Substitutions in a nanobody against the chaperone NapD

A strand glutamate, sharing a surface with leucine and isoleucine side chains, marked the site studied here on NapD, a chaperone from Rhodospirillales. All structures and binding changes were computed predictions, not measurements.

Target sequence: MPSDDTTGLAPAGELHIASLLLHVRPDRQPTVRAAIAAMPGTELHIEQSGKMVVTVEGPHEGWIADRMTALHLLDGVFSAVMVFHHVDQGEAFVPSEP

Starting nanobody, numbered sequentially along its chain: QVQLVESGGGLVQPGGSLRLSCAASGFTVSSYLMTWVRQAPGKGPEWIATINTEGGTSYADSTKGRFTISRDNAKNTLYLQMTSLKPEDTALYYCARTQLDPENLRPSRYRGPGTQVTVSS

That glutamate, the target's Glu57, formed hydrogen bonds with the nanobody's Thr35 and Thr98 and a salt bridge with its Arg109. The CDR3 loop lay across the target's strands, while CDR2 reached toward target Ala37 and Pro40. Each candidate was built from and compared with the template, the best design so far.

1. P107L with S108L, both in CDR3, had a strongly negative predicted binding outlook. Pro107 had rested against target Ile17, Ala18, Ser19 and Phe84, whereas Ser108 only grazed Ile17. The candidate could not be placed reliably on the target. Proline restricts its backbone, so losing it may have unsettled the loop, although neither substitution was tested alone.

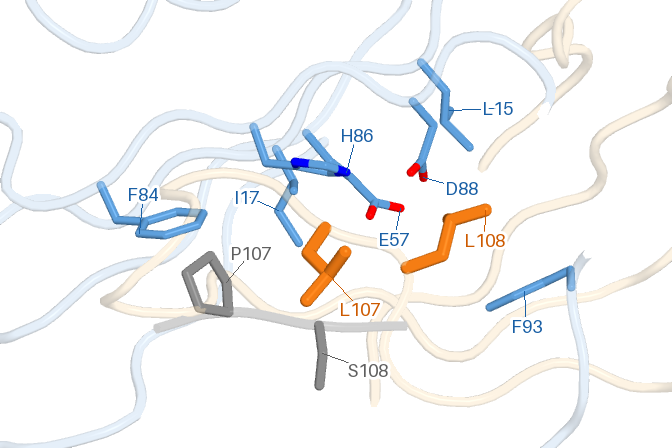
P107L and S108L overlaid on the template's pose, with old side chains gray, new ones orange and target residues, including Ile17 and Phe84, blue. Only one of the repeated predictions is pictured each time, with dashes for its possible hydrogen bonds; some don't hold up in repeat predictions, and the text doesn't count them.

2. There was reason to expect that R106I with S108Y made binding much weaker. These CDR3 substitutions flanked Pro107 and removed an arginine that had leaned on target Phe84. No dependable binding arrangement emerged, so the new contacts were unknown, but keeping the proline was evidently not enough.

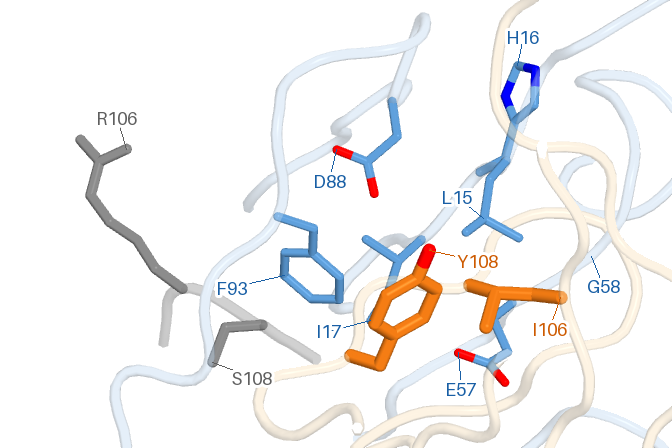
R106I and S108Y overlaid on the template's pose, near target Leu15, Ile17 and Glu57.

3. On a quick pass, P107F with R109N seemed to hurt predicted binding badly. In CDR3, Arg109 had paired with target Glu57 and Asp88 and bonded to the backbone of His16. Asparagine lacks both its charge and its reach, and phenylalanine is much bulkier than proline. Either change could explain why no trustworthy complex was obtained.

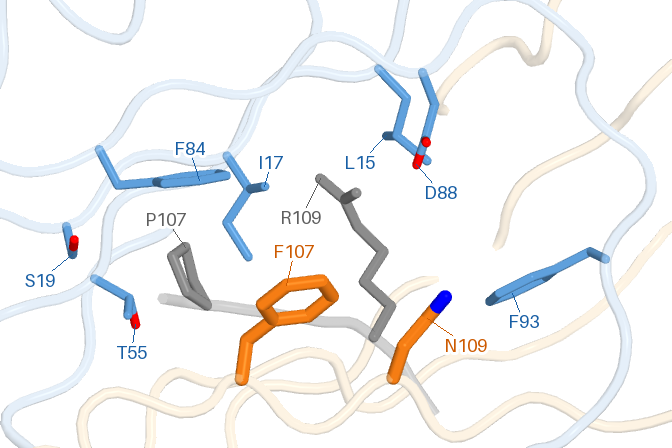
P107F and R109N overlaid on the template's pose, near target Ile17, Phe84 and Asp88.

4. For T98R with P102L, in CDR3, the modelled binding outlook was negative. Arg98 exchanged threonine's hydrogen bond to target Glu57 for a salt bridge and bonded to Thr55, while Leu102 made fuller contact with target Ile46. However, the nanobody's Leu33, Val37 and Leu100 lost packing, which may have outweighed those local gains.

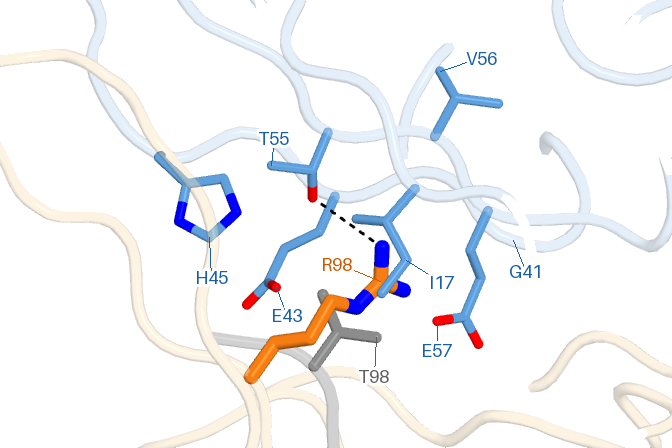
T98R beside target Ile17, Thr55 and Glu57.

5. S31Y in CDR1 with L105F in CDR3 was expected to weaken binding. Ser31 had brushed target Glu43, and tyrosine found no lasting partner. Phe105 kept leucine's backbone hydrogen bond to target Ser19 and its contacts with Val53 and Val83, and also reached Ile46. The nanobody's Thr98 lost its packing against target Thr55, but otherwise the contacts offered little explanation.

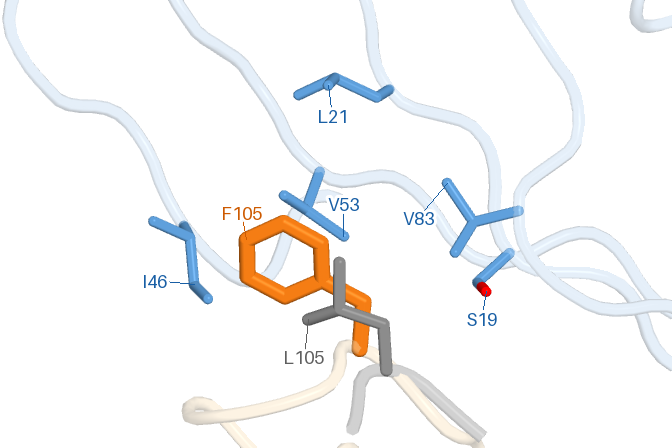
L105F among target Ser19, Ile46, Val53 and Val83.

6. A quick look at L33H with L100F suggested harm to predicted binding. In CDR1, Leu33 had spanned target Gly41, Thr42, Glu43 and Glu57, whereas the more polar histidine held only Glu43. In CDR3, Phe100 met the same target residues as leucine: His45, Ile46, Val53 and Thr55. Its ring thus added bulk without new partners, and nearby Thr98 of the nanobody lost packing.

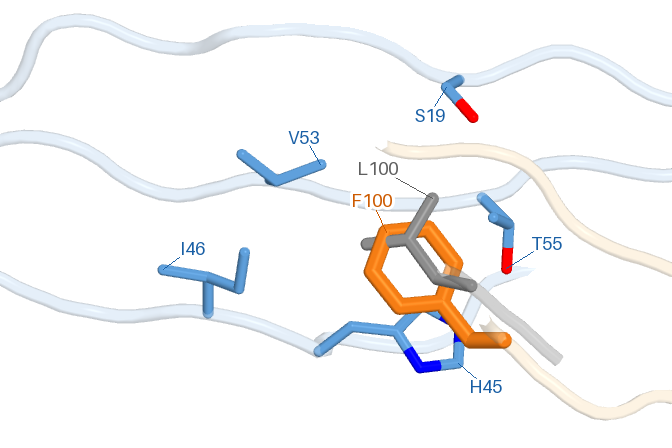
L100F against target His45, Ile46, Val53 and Thr55.

7. The computed binding outlook for L33F with L100F was negative. Phe33 kept leucine's partners except target Thr42. As in the previous candidate, the nanobody's Pro107 traded target Ser19 for Thr55, and here its Arg109 also lost the bond to the target's His16 backbone. The shared Phe100 may have nudged CDR3, though it was never tested alone.

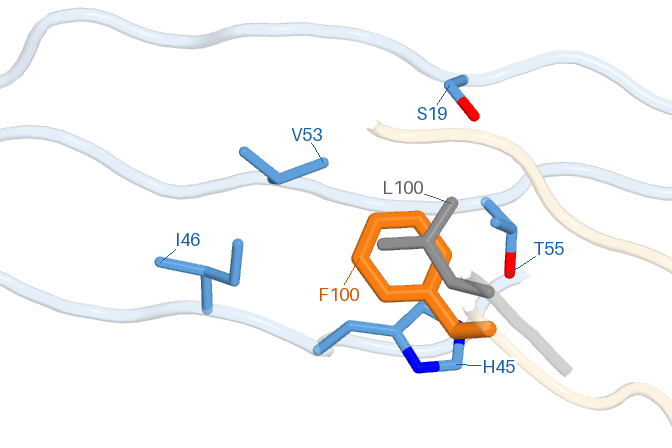
L100F with target Ser19, His45, Ile46 and Thr55.

8. There was reason to expect that T50K, in CDR2, made binding weaker. Threonine had lightly touched target Gly41 and Glu57. Lysine reached target Ala37 and the Thr42 backbone instead, forming no salt bridge. The nanobody shifted, and its Leu33 parted from target Gly41, Thr42 and Glu57, suggesting that the long side chain fitted only at its neighbor's expense.

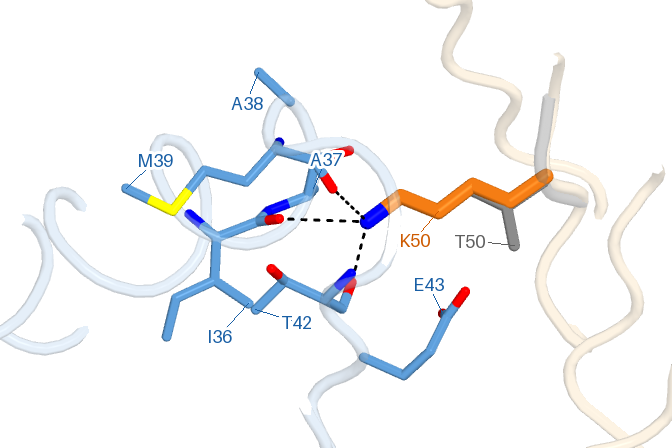
T50K near target Ala37 and Thr42, with the template overlaid on the new pose.

9. On a quick pass, E54W seemed neutral for predicted binding. Tryptophan lay against target Ala37 just as this CDR2 glutamate had, so its large ring found no further partner. The nanobody's Arg109 lost its salt bridge to target Asp88, which suggested that this pairing was dispensable. The template stayed unchanged.

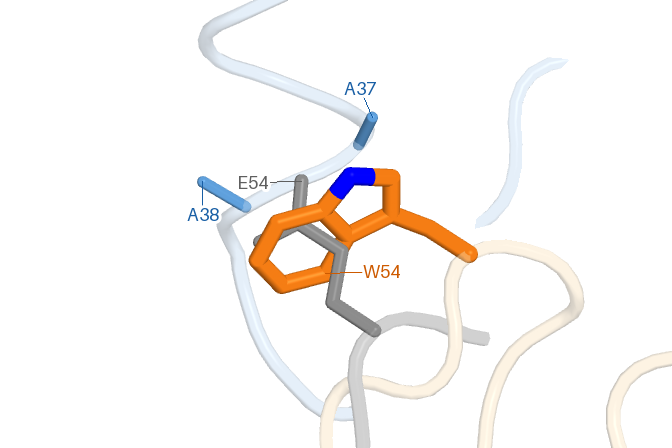
E54W beside target Ala37 and Ala38.

10. R106I with P107R had a strongly negative modelled binding outlook. Both original CDR3 residues had touched target Phe84, and the candidate had no reliable placement. Putting a long, charged side chain where proline had met a largely nonpolar patch was a plausible cause, but R106I could also have contributed.

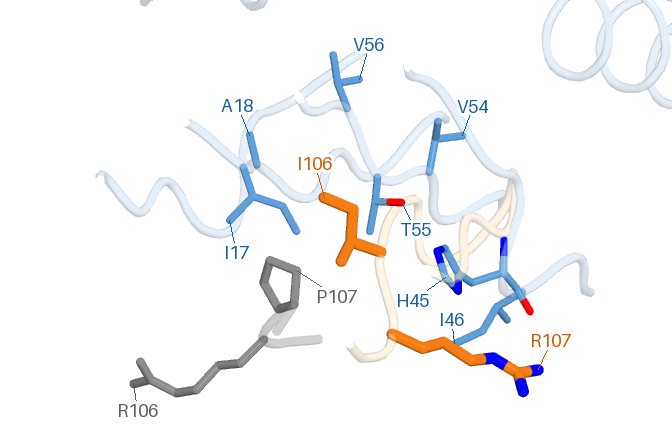
P107R and R106I overlaid on the template's pose, near target Ile17, Ala18 and Thr55.

11. L33F with R97G was expected to make binding weaker. Phe33 retained all of leucine's partners, and position 97 in CDR3 had no stable target contact before or after. Elsewhere, the nanobody's Thr53 gained a hydrogen bond to target Glu43, but its Val37, Thr98 and Pro107 lost packing. The cost seemed indirect, perhaps from the larger ring or from glycine loosening the loop's base.

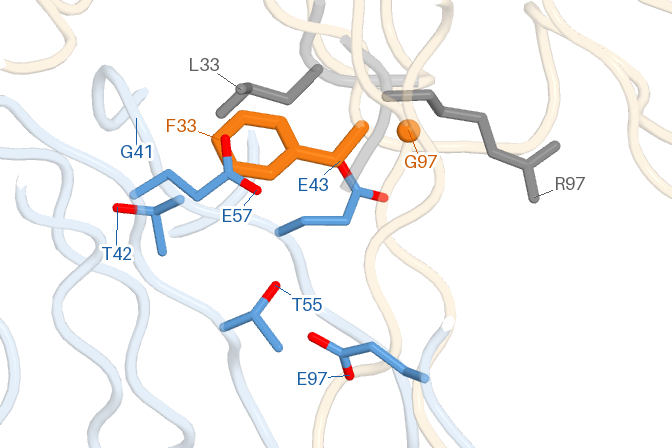
L33F and R97G with target Gly41, Thr42, Glu43 and Glu57.

12. A quick look at G56A suggested that it helped predicted binding. This CDR2 glycine had made no persistent contact, whereas alanine's methyl group settled against target Pro40. The nanobody's Asn52 also gained a hydrogen bond to the backbone of target Met39. Alanine probably supplied a small nonpolar contact while steadying the loop. This candidate became the template.

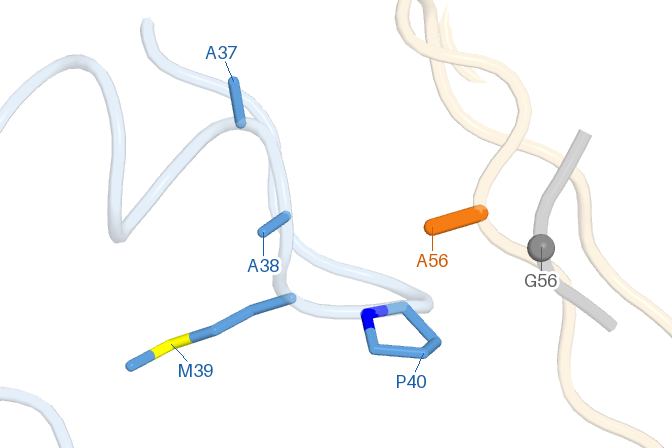
G56A beside target Ala38, Met39 and Pro40.

13. For T98N with P107Q, the predicted binding outlook was strongly negative. Both original CDR3 residues had lain against target Ile17, and Thr98 had bonded to Glu57. Polar amides may have suited the isoleucine surface poorly, but no credible complex was available to show this.

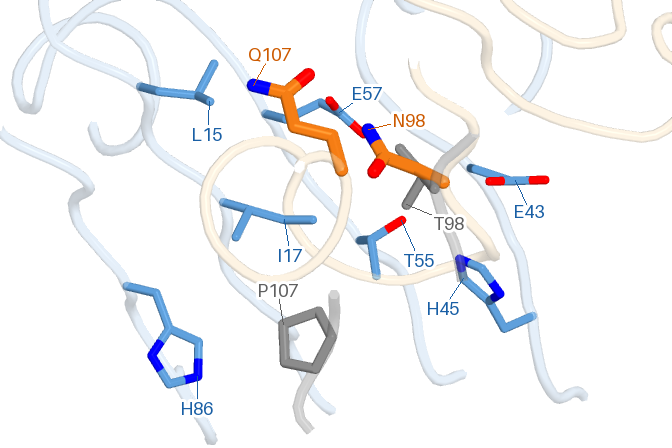
P107Q and T98N overlaid on the template's pose, near target Ile17, Thr55 and Glu57.

14. There was reason to expect that T98R alone made binding much weaker. Arginine replaced threonine's hydrogen bond to target Glu57 with a salt bridge and gave up Thr55. Meanwhile, the nanobody's Leu33 lost target Glu57, and its Pro107 lost target Ala18 and Ser19. In this template, making room for arginine apparently disturbed the surrounding fit.

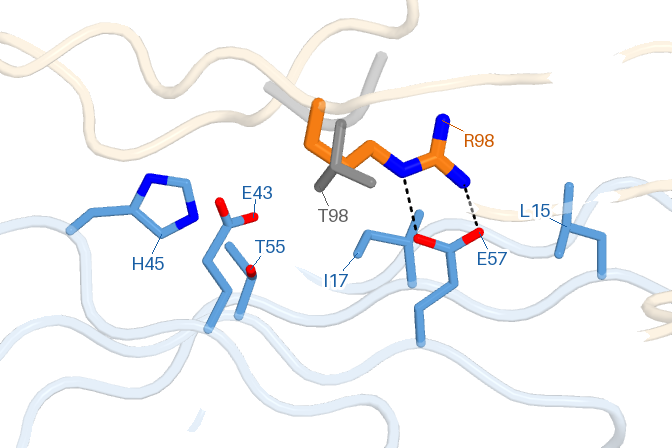
T98R among target Ile17, Thr55 and Glu57.

15. On a quick pass, E54G in CDR2 with N104S in CDR3 seemed to help predicted binding. Gly54 kept only a faint contact with target Ala37, and Ser104, like asparagine, merely skimmed target Phe84. Framework contacts rearranged, and the nanobody's Asn52 gained a hydrogen bond to the backbone of target Ile36. Glycine may have let CDR2 settle closer, though the credit could not be divided. Both substitutions joined G56A in the template.

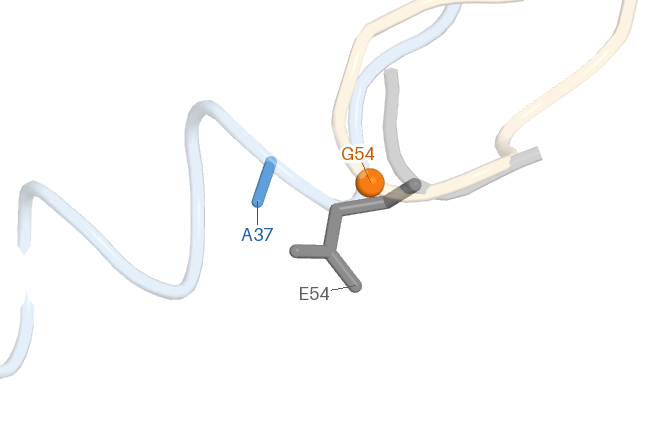
E54G next to target Ala37.

16. Y32R with T57L had a roughly neutral computed binding outlook. In CDR1, Arg32 turned tyrosine's glancing contact with target Glu43 into a salt bridge, while position 57 in CDR2 stayed at the fringe of target Pro40. The nanobody's Thr53 lost its packing against Glu43, possibly offsetting the new charge pair. Neither substitution was kept.

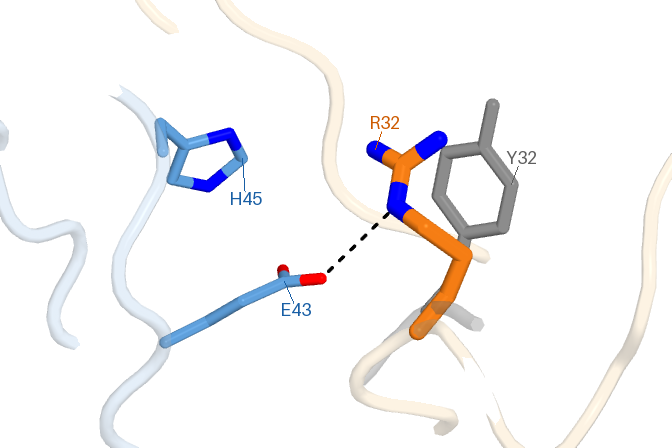
Y32R with target Glu43 and His45.

17. T98R, made on the current template, was expected to leave binding about as strong as before. Arginine gave up threonine's contact with target Thr55 but touched Ile17 and formed salt bridges with Glu57 and Asp88. The nanobody's Leu33 again lost target Glu57, yet its Pro107 kept the partners it had lost in candidate 14. Gains and losses may have balanced, and Thr98 was retained.

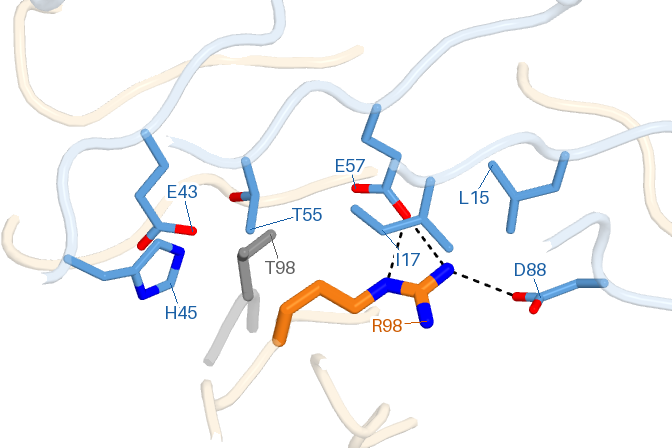
T98R with target Ile17, Glu57 and Asp88.

The best design carried E54G, G56A and N104S. Its interface was modelled with confidence, and it was predicted to bind far better than the starting nanobody.

Final sequence: QVQLVESGGGLVQPGGSLRLSCAASGFTVSSYLMTWVRQAPGKGPEWIATINTGGATSYADSTKGRFTISRDNAKNTLYLQMTSLKPEDTALYYCARTQLDPESLRPSRYRGPGTQVTVSS

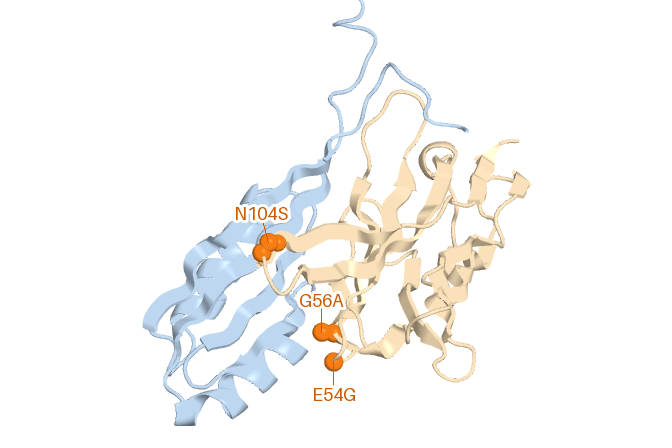
The final complex, with the target pale blue, the nanobody pale orange and the substitutions E54G, G56A and N104S as orange spheres.

The predictions favored a binder that preserved the fit of CDR3 across the target's strands. That meant compact Pro107 against target Ile17 through Ser19, Arg106 beside target Phe84, and leucines at 100 and 105 against target Ile46, Val53 and Val83. Around target Glu57, the favored design offered hydroxyl groups from Thr35 and Thr98, a positive charge from Arg109 and aliphatic packing from Leu33. Its framework residues Pro45 and Trp47 extended the interface but were never varied.

Predicted gains came with small residues: alanine at 56 against target Pro40, and glycine at 54 together with serine at 104. Both steps brought new hydrogen bonds from the nanobody's Asn52 to the target backbone. The predictions disfavored lysine at 50, combinations placing aromatic rings at 33, 100 or 105, and above all combinations altering positions 106 through 109. New salt bridges from positions 32 or 98 brought no predicted gain and came with lost packing nearby, so small adjustments that preserved the existing fit were favored over added bulk or charge.